Biochemist: The target is a MerR family transcriptional regulator from Actinomycetes.

Target sequence: MDEQSRGVFAISVAAGMASMQVQNLRVYERKGLLEPDRTAGGTRLYSPADVERLRRIGELLDEGLNLAGVAKVLDLEEQVSQLAEGSPSRAVNPRPGPGASRIQPR

Starting nanobody, numbered sequentially along the chain: EVQLVESGGGVVQPGGSLRLSCAASGFTVSTDSMYWYRQAAGIERELIASIFRGGDTFYVDSVKGRFTISRDNSENTMYLQMNSLRAEDTGLYYCAAAILGRGSGRFSYVWYWGQGTLVTVSS

Co-folded model of the target and the binder:
């Protein structure tokens, strides 16, 4: 069930939903902060999950971080989330090794 | 625990109206982004409307001008007002919420879904 990750929004729509300019979305993609889907013709499509990530980027920028800082915060947030998924219940229903695969530096 | 419960589905004639509700518990509806999806027979669920933390809304073209998403913080409930209903609007309607998973040792958005409410538009 990956409907929330399916690209549905054109770039102008996603930018409006995140209260950003279109050029900012291109910069964030180039910096590796998000990775939208593409059509067969190469057109970007943004998902609801991409919009939530864009809004998080905006929140961090509003707190005074630059993009390098935003990237590090998002990476650390993901690493912490992966470690939480490795809780004791993992032994009974193992997940893809988030700690093992995500321990690597970014 | 986060729960979403849809209600308000039913049978309606073309041109009619329905109001769907999504009652939320375990979080405050004004603090998170929420969504309406629908699933027609034989196809995957599709997004139809969104409301974000700041109150900004989005609608796909097929429902724009006919559907209105809103929320009532005192009732902790999101609504979908559906006007000028058409046969193609028939389907199972789901609400969803994207909640940042702080507090549980998570910092990614966790998606929660209701069980759906059926809307049938029949002539």
């Amino acid at each position: 069930m990956d409907e929330q990750s399916r690209g549905v929004f054109a770039i102008s729509v996603a930018a409006g939903m995140a209260s950003m300019q279109v050029q900012n979305l291109r910069v964030y993609e180039r910096k590796g902060l998000l990775e939208p889907d593409r059509t067969a013709g190469g057109t970007r499509l943004y998902s609801p999950a991409d919009v939530e990530r864009l809004r998080r980027i905006g929140e961090l920028l509003d707190e005074g971080l630059n993009l390098a800082g935003v990237a590090k915060v998002l990476d650390l947030e993901e690493q912490v989330s992966q470690l939480a998924e490795g809780s004791p219940s993992r032994a009974v229903n193992p997940r893809p090794g988030p700690g093992a695969s995500r321990i690597q530096p970014r | 625990e986060v729960q979403l419960v849809e209600s308000g589905g039913g049978v309606v004639q073309p041109g009619g109206s329905l109001r769907l509700s999504c009652a939320a518990s375990g979080f405050t509806v004004s603090t998170d982004s929420m969504y309406w999806y629908r699933q027609a027979a034989g196809i995957e669920r599709e997004l139809i409307a969104s409301i974000f933390r700041g109150g900004d809304t989005f609608y796909v073209d097929s429902v724009k001008g006919r559907f209105t998403i809103s929320r009532d913080n005192s009732e902790n409930t999101m609504y979908l007002q559906m006007n000028s209903l058409r046969a193609e609007d028939t389907g199972l309607y789901y609400c969803a919420a994207a909640i940042l998973g702080r507090g549980s040792g998570r910092f990614s958005y966790v998606w929660y879904w209701g069980q759906g409410t059926l809307v049938t538009v029949s002539s």

Structural biologist: Every structure and outcome here is a computed prediction about the interface, not a measurement.

Biochemist: In the binder's CDR2, Phe58 rests against target Phe9 and Met17. By your best estimate, does F58V strengthen, weaken or preserve binding?

Structural biologist: Weakens, by this estimate. No reliable pose emerges, but valine is probably too short to cover that hydrophobic patch. The starting design remains the incumbent.

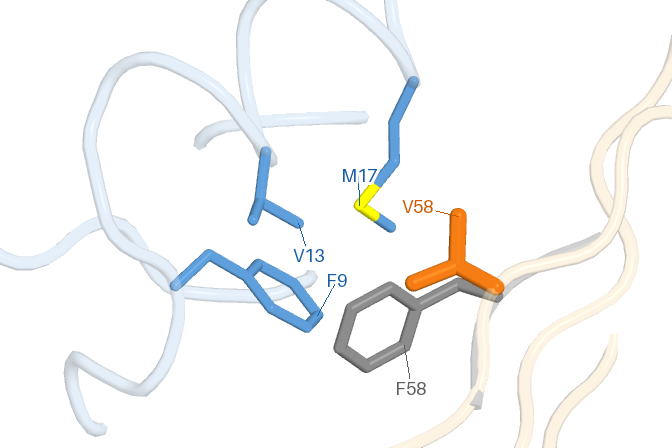
F58V overlaid on the earlier pose, with the old side chain gray, the new one orange, and target Phe9, Val13 and Met17 blue. The close-ups each come from a single predicted structure, whose polar contacts are dashed; the discussion ignores those that don't recur across predictions.

Biochemist: Next comes R53W/D56N/V110I. In CDR2, Arg53 pairs with target Glu59 but sits near the like-charged Arg55. Binder Asp56 and CDR3's Val110 have no steady contacts. Does this variant hold on more tightly?

Structural biologist: Seemingly yes, and it becomes the incumbent. In a shifted pose, Trp53 lies against target Ala18, Val51, Glu52 and Arg55, while Asn56 touches target Met17 and hydrogen-bonds to the Gly16 backbone. Ile110 stays unengaged. Binder Thr31 and Asp32 now bond to target Arg55, and binder Arg102 to target Glu59. Trading repulsion for packing plausibly helps, though this round isolates no substitution.

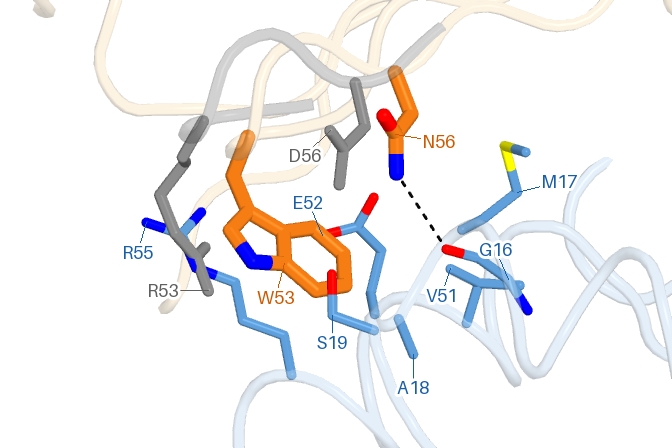
R53W and D56N with target Gly16, Met17, Ala18, Val51, Glu52 and Arg55.

Biochemist: Ala98 in CDR3 sits against target Glu52. What is the expected binding outcome of A98L?

Structural biologist: Probably greatly diminished binding. The variant cannot be placed confidently; I suspect there is no room for leucine.

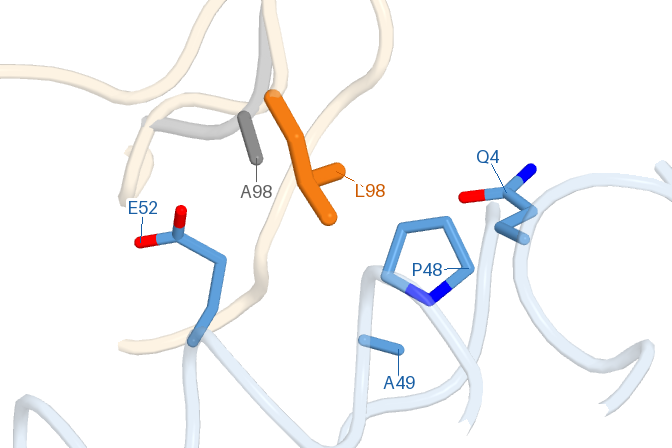
A98L with target Gln4, Pro48, Ala49 and Glu52.

Biochemist: CDR2's Phe52 touches target Phe9, Met17 and Val51. Is F52M something I'd regret ordering?

Structural biologist: No, it is predicted to improve binding, and it joins the incumbent. Met52 keeps only target Met17. Binder Asn56 trades its Met17 contact for a hydrogen bond to target Ser19, and binder Arg102 loses both repulsion from target Arg56 and attraction to Glu59. A flexible side chain may fit more easily, but the contacts don't clearly explain the gain.

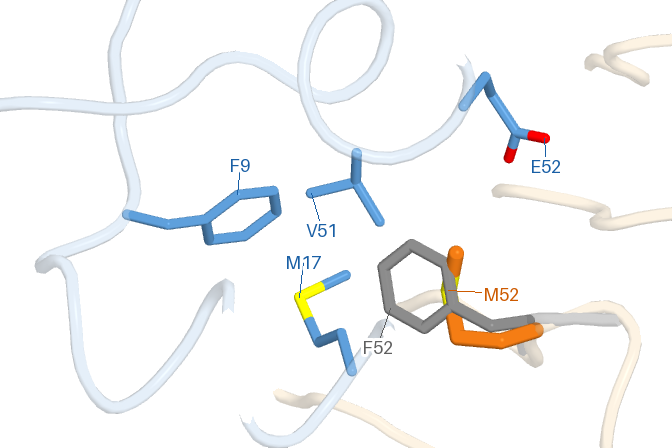
F52M with target Phe9, Met17, Val51 and Glu52.

Biochemist: In CDR1, Ser33 and Tyr35 hydrogen-bond to target Glu52, and Tyr35 also meets target Pro48. CDR3's Gly105 grazes target Val80. True or false: S33N/Y35H/G105S would cost some binding.

Structural biologist: True, the predicted loss is large. Asn33 still bonds to target Glu52, but His35 keeps only Pro48, and Ser105 has no steady partner. The pose shifts, breaking binder Asp32's salt bridge and some of Trp53's packing. Histidine may be too short to reach the carboxylate, though any of the three could be responsible.

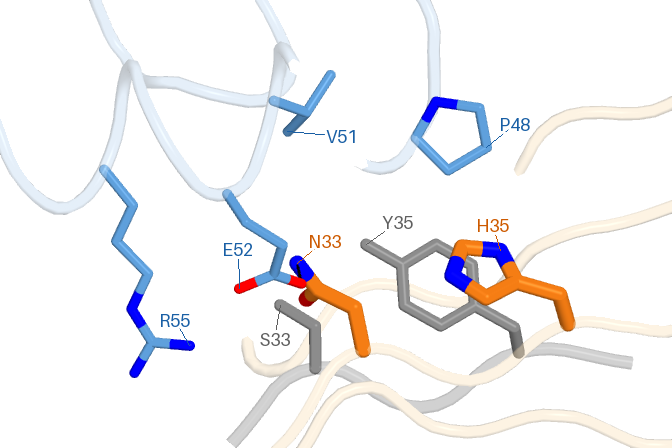
S33N and Y35H with target Pro48, Val51, Glu52 and Arg55.

Biochemist: Binder Ser33 and CDR3's Tyr109 both contact target Glu52, while CDR3's Trp111 covers target Gln4 and Pro48. Would you estimate that S33Y/Y109V/W111S strengthens, weakens or preserves binding?

Structural biologist: Weakens it sharply, by this estimate, leaving no trustworthy pose. Crowding at position 33 and losing two aromatic rings are both plausible causes.

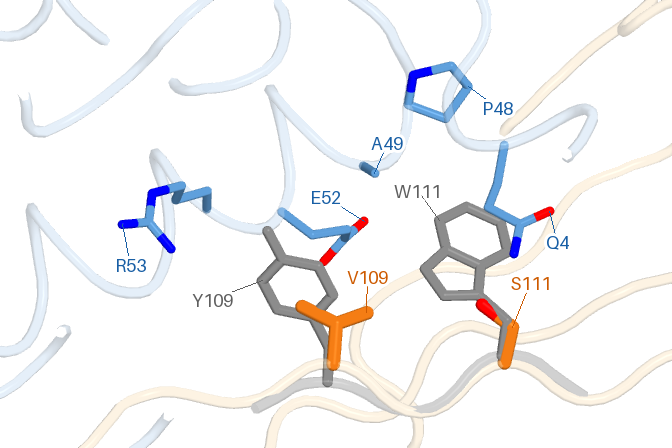
Y109V and W111S overlaid on the earlier pose, with target Gln4, Pro48, Ala49 and Glu52.

Biochemist: S33R/Y35F/F107L changes both CDR1 hydrogen-bond donors to target Glu52, plus CDR3's Phe107, which leans on target Val80. Does it hold on more tightly?

Structural biologist: Seemingly not; its predicted grip loosens greatly. There is no dependable pose to inspect. Removing both hydroxyls could matter, but the three effects can't be separated here.

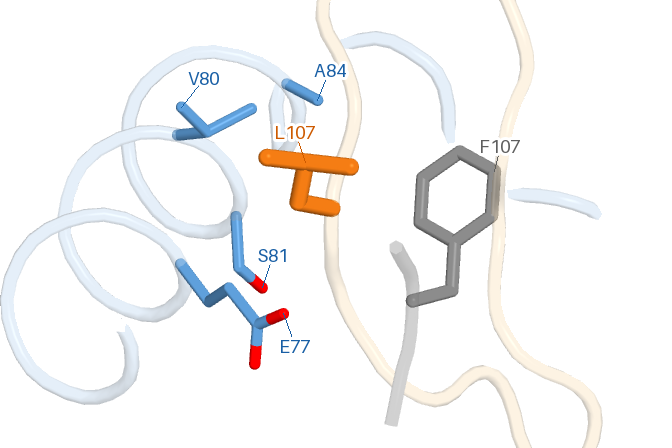
F107L with target Glu77, Val80, Ser81 and Ala84.

Biochemist: What is the expected outcome of S33R alone, replacing that serine's hydrogen bond with a positive charge near target Glu52?

Structural biologist: Probably greatly diminished binding, again without a reliable pose. This substitution could by itself account for the previous round. Despite the complementary charge, the site seems to have room only for something small.

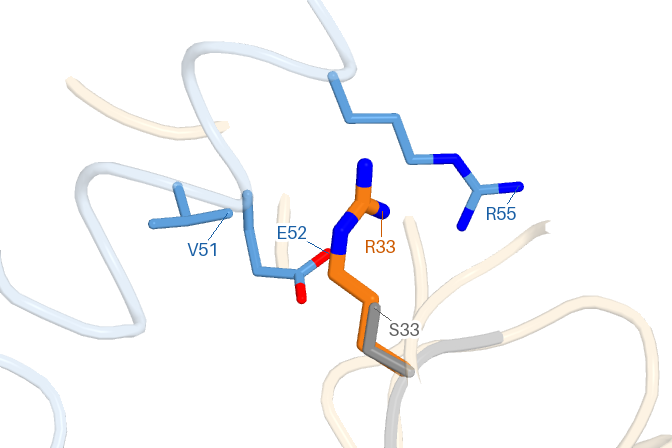
S33R overlaid on the earlier pose, with target Val51, Glu52 and Arg55.

Biochemist: Binder Trp53 spans target Ala18, Val51, Glu52 and Arg55. Would I regret ordering the reversion, W53R?

Structural biologist: Probably; modelled binding gets much worse. Arg53 forms salt bridges with target Glu52 and Glu59 but presses against the positive Arg55. The pose shifts, binder Thr31 and Asp32 release that arginine, and framework Arg45 loses its bridge to target Glu3. The new ion pairs apparently cannot replace the ring's packing.

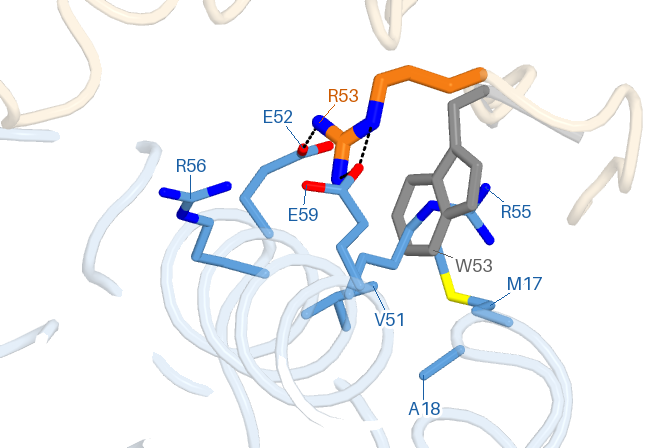
W53R with target Ala18, Val51, Glu52, Arg55 and Glu59.

Biochemist: True or false: W53V, putting a small hydrophobic residue on that same patch, would cost some binding.

Structural biologist: True, some predicted binding is lost. Val53 reaches only target Arg55. In the shifted pose, binder Thr31, Asp32 and Asn56 lose polar contacts, although CDR3 picks up others. Hydrophobicity without a broad surface seems insufficient.

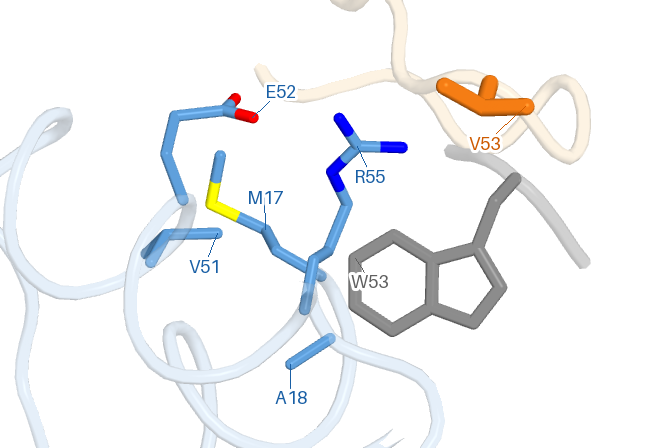
W53V with target Met17, Ala18, Val51, Glu52 and Arg55.

Biochemist: Binder Trp111 lies on target Gln4 and Pro48. What is your best estimate for W111F: stronger, weaker or preserved binding?

Structural biologist: Stronger, by this estimate, making it the incumbent. Phe111 keeps both contacts and adds target Ala49 and Glu52. As the pose adjusts, binder Tyr109 reaches target Arg56 and Glu59, and binder Gly105 makes a backbone hydrogen bond to target Ser81, though framework Arg45 loses its salt bridge. The smaller ring may let CDR3 settle closer.

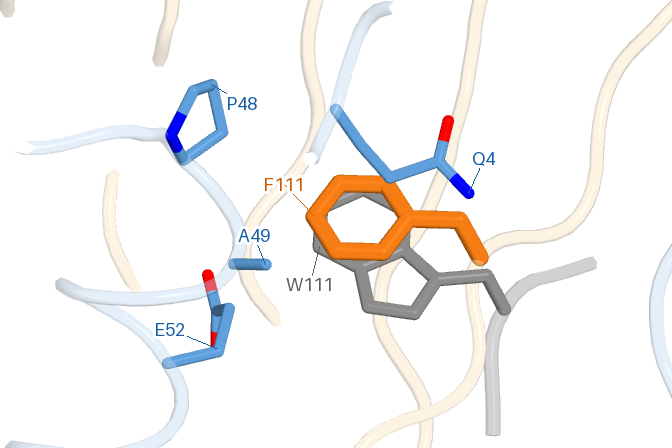
W111F with target Gln4, Pro48, Ala49 and Glu52.

Biochemist: This incumbent's Trp53 still covers target Ala18, Val51, Glu52 and Arg55. Does the W53Q variant hold on more tightly?

Structural biologist: Seemingly not; its modelled grip loosens. Gln53 and binder Ser33 hydrogen-bond to target Arg55, but the pose moves, and binder Asp32, Asn56 and Gly105 each lose a polar contact. Glutamine presumably cannot cover the nonpolar part of the patch.

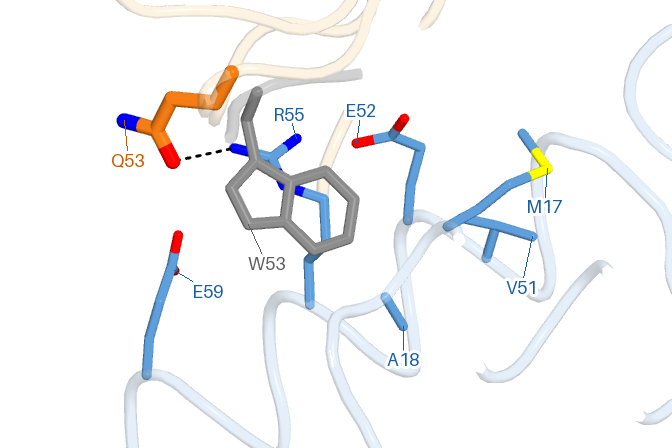
W53Q with target Ala18, Val51, Glu52 and Arg55.

Biochemist: And what is the expected outcome of W53R at that same patch, now with Phe111 in the binder?

Structural biologist: Probably greatly diminished binding. Arg53 pairs with target Glu59 but again crowds Arg55, and the shifted binder loses Asp32's salt bridge and Asn56's hydrogen bonds. Charge repulsion may explain why arginine fares worse than valine or glutamine.

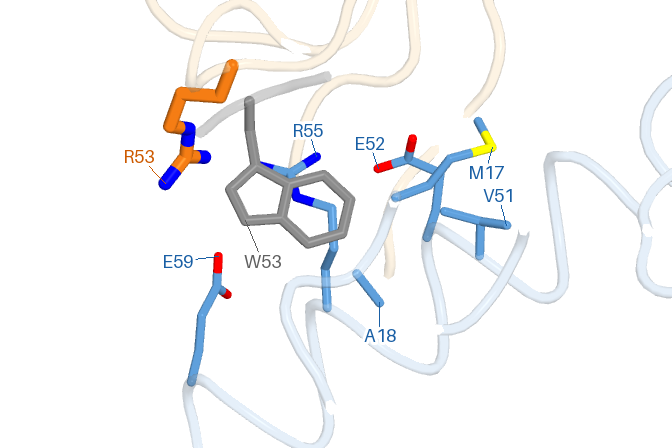
W53R with target Met17, Ala18, Val51, Arg55 and Glu59.

Biochemist: Binder Phe58 now contacts target Phe9, Val13 and Met17. In CDR3, Gly105 bonds to target Ser81, and Arg106 brushes target Ser81 and Glu85. Is F58Y/G105R/R106G an order I'd regret?

Structural biologist: Not really; predicted binding is about unchanged, and the incumbent stays. Tyr58 keeps the same partners, while Arg105 and Gly106 only skim target Ser81. The similar ring probably preserves the packing, and that stretch of CDR3 looks tolerant.

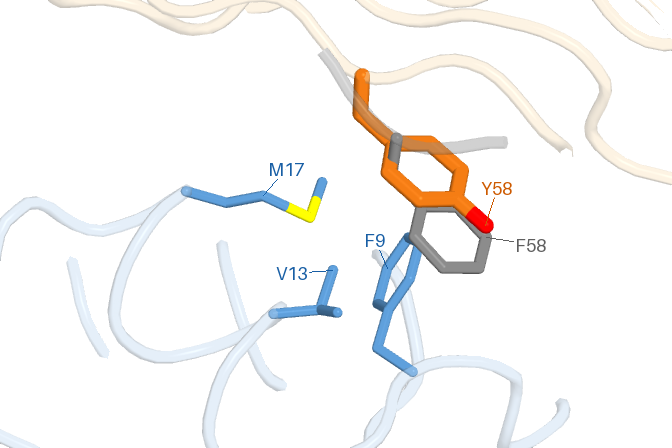
F58Y with target Phe9, Val13 and Met17.

Biochemist: Binder Ile110 only grazes target Ala100 and Ser101. True or false: I110E would cost some binding.

Structural biologist: False; computed binding is retained, though the substitution isn't carried forward. Glu110 finds no steady partner, and a pose shift rearranges CDR3's backbone hydrogen bonds. This side chain likely contributes little.

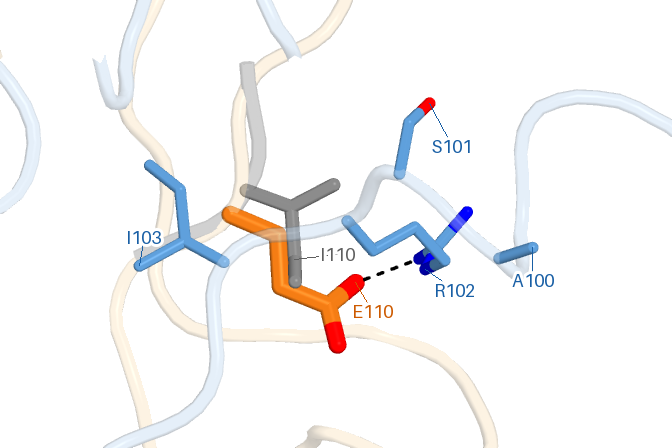
I110E with target Ala100, Ser101, Arg102 and Ile103.

Biochemist: Binder Tyr109 lies along target Glu52, Arg55, Arg56 and Glu59, hydrogen-bonding to Arg55 and Glu59. Binder Phe58 covers its hydrophobic patch, and CDR3's Tyr112 has no steady contact. Does F58W/Y109E/Y112M strengthen, weaken or preserve binding?

Structural biologist: Weakens, by this estimate. Trp58 retains only target Phe9, Glu109 ends up near the like-charged target Glu85, and Met112 stays unengaged. The shifted pose gives binder Phe107 new contacts but breaks Asp32's salt bridge. Either altered aromatic contact could be responsible.

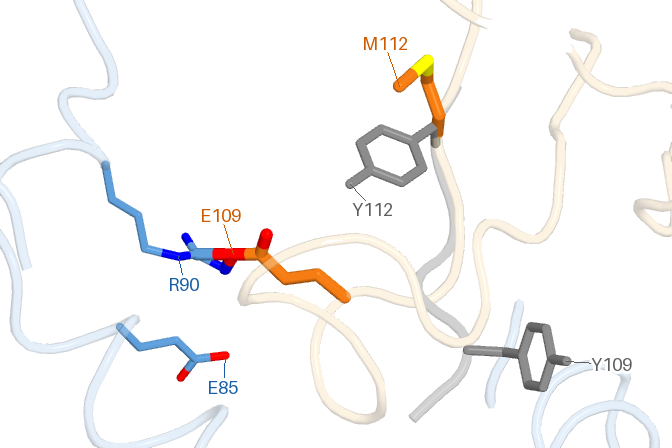
Y109E and Y112M, with the old binder overlaid on the new pose, near target Glu85 and Arg90.

Biochemist: Which design comes out best overall?

Structural biologist: The one carrying F52M/R53W/D56N/V110I/W111F, which has a confidently modelled interface and is predicted to bind far better than the start.

Its sequence: EVQLVESGGGVVQPGGSLRLSCAASGFTVSTDSMYWYRQAAGIERELIASIMWGGNTFYVDSVKGRFTISRDNSENTMYLQMNSLRAEDTGLYYCAAAILGRGSGRFSYIFYWGQGTLVTVSS

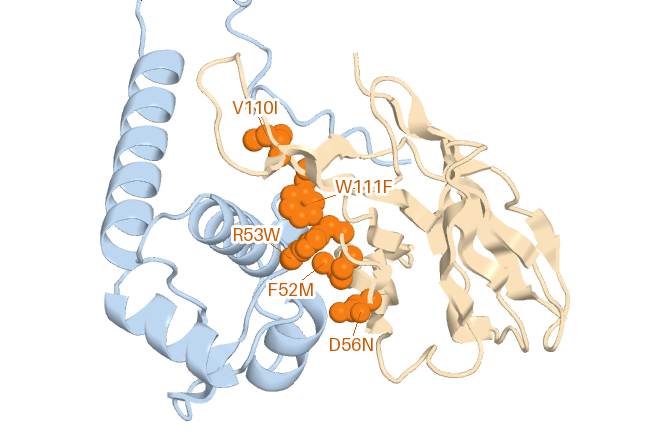
The final complex, with the target pale blue, the binder pale orange, and side chains that differ from the start as orange spheres.

Biochemist: So what does this target want from a binder?

Structural biologist: The predictions favor close packing around the target helix bearing Glu52 and Arg55. On the binder, that means a broad tryptophan at 53, phenylalanine rather than tryptophan at 111, and small residues at 33 and 98. In the best model, binder Ser33 and Tyr35 offer hydroxyls to target Glu52, while binder Asp32 and Tyr109 engage target Arg55.

Around target Phe9 and Met17, they favor a single aromatic ring at binder position 58 and methionine at 52, with Asn56 hydrogen-bonding nearby. Binder positions 105, 106 and 110 appear forgiving.

They argue against bulk at 33 or 98, shrinking 53 or 58, and arginine at 33 or 53, however inviting the target's nearby glutamates look.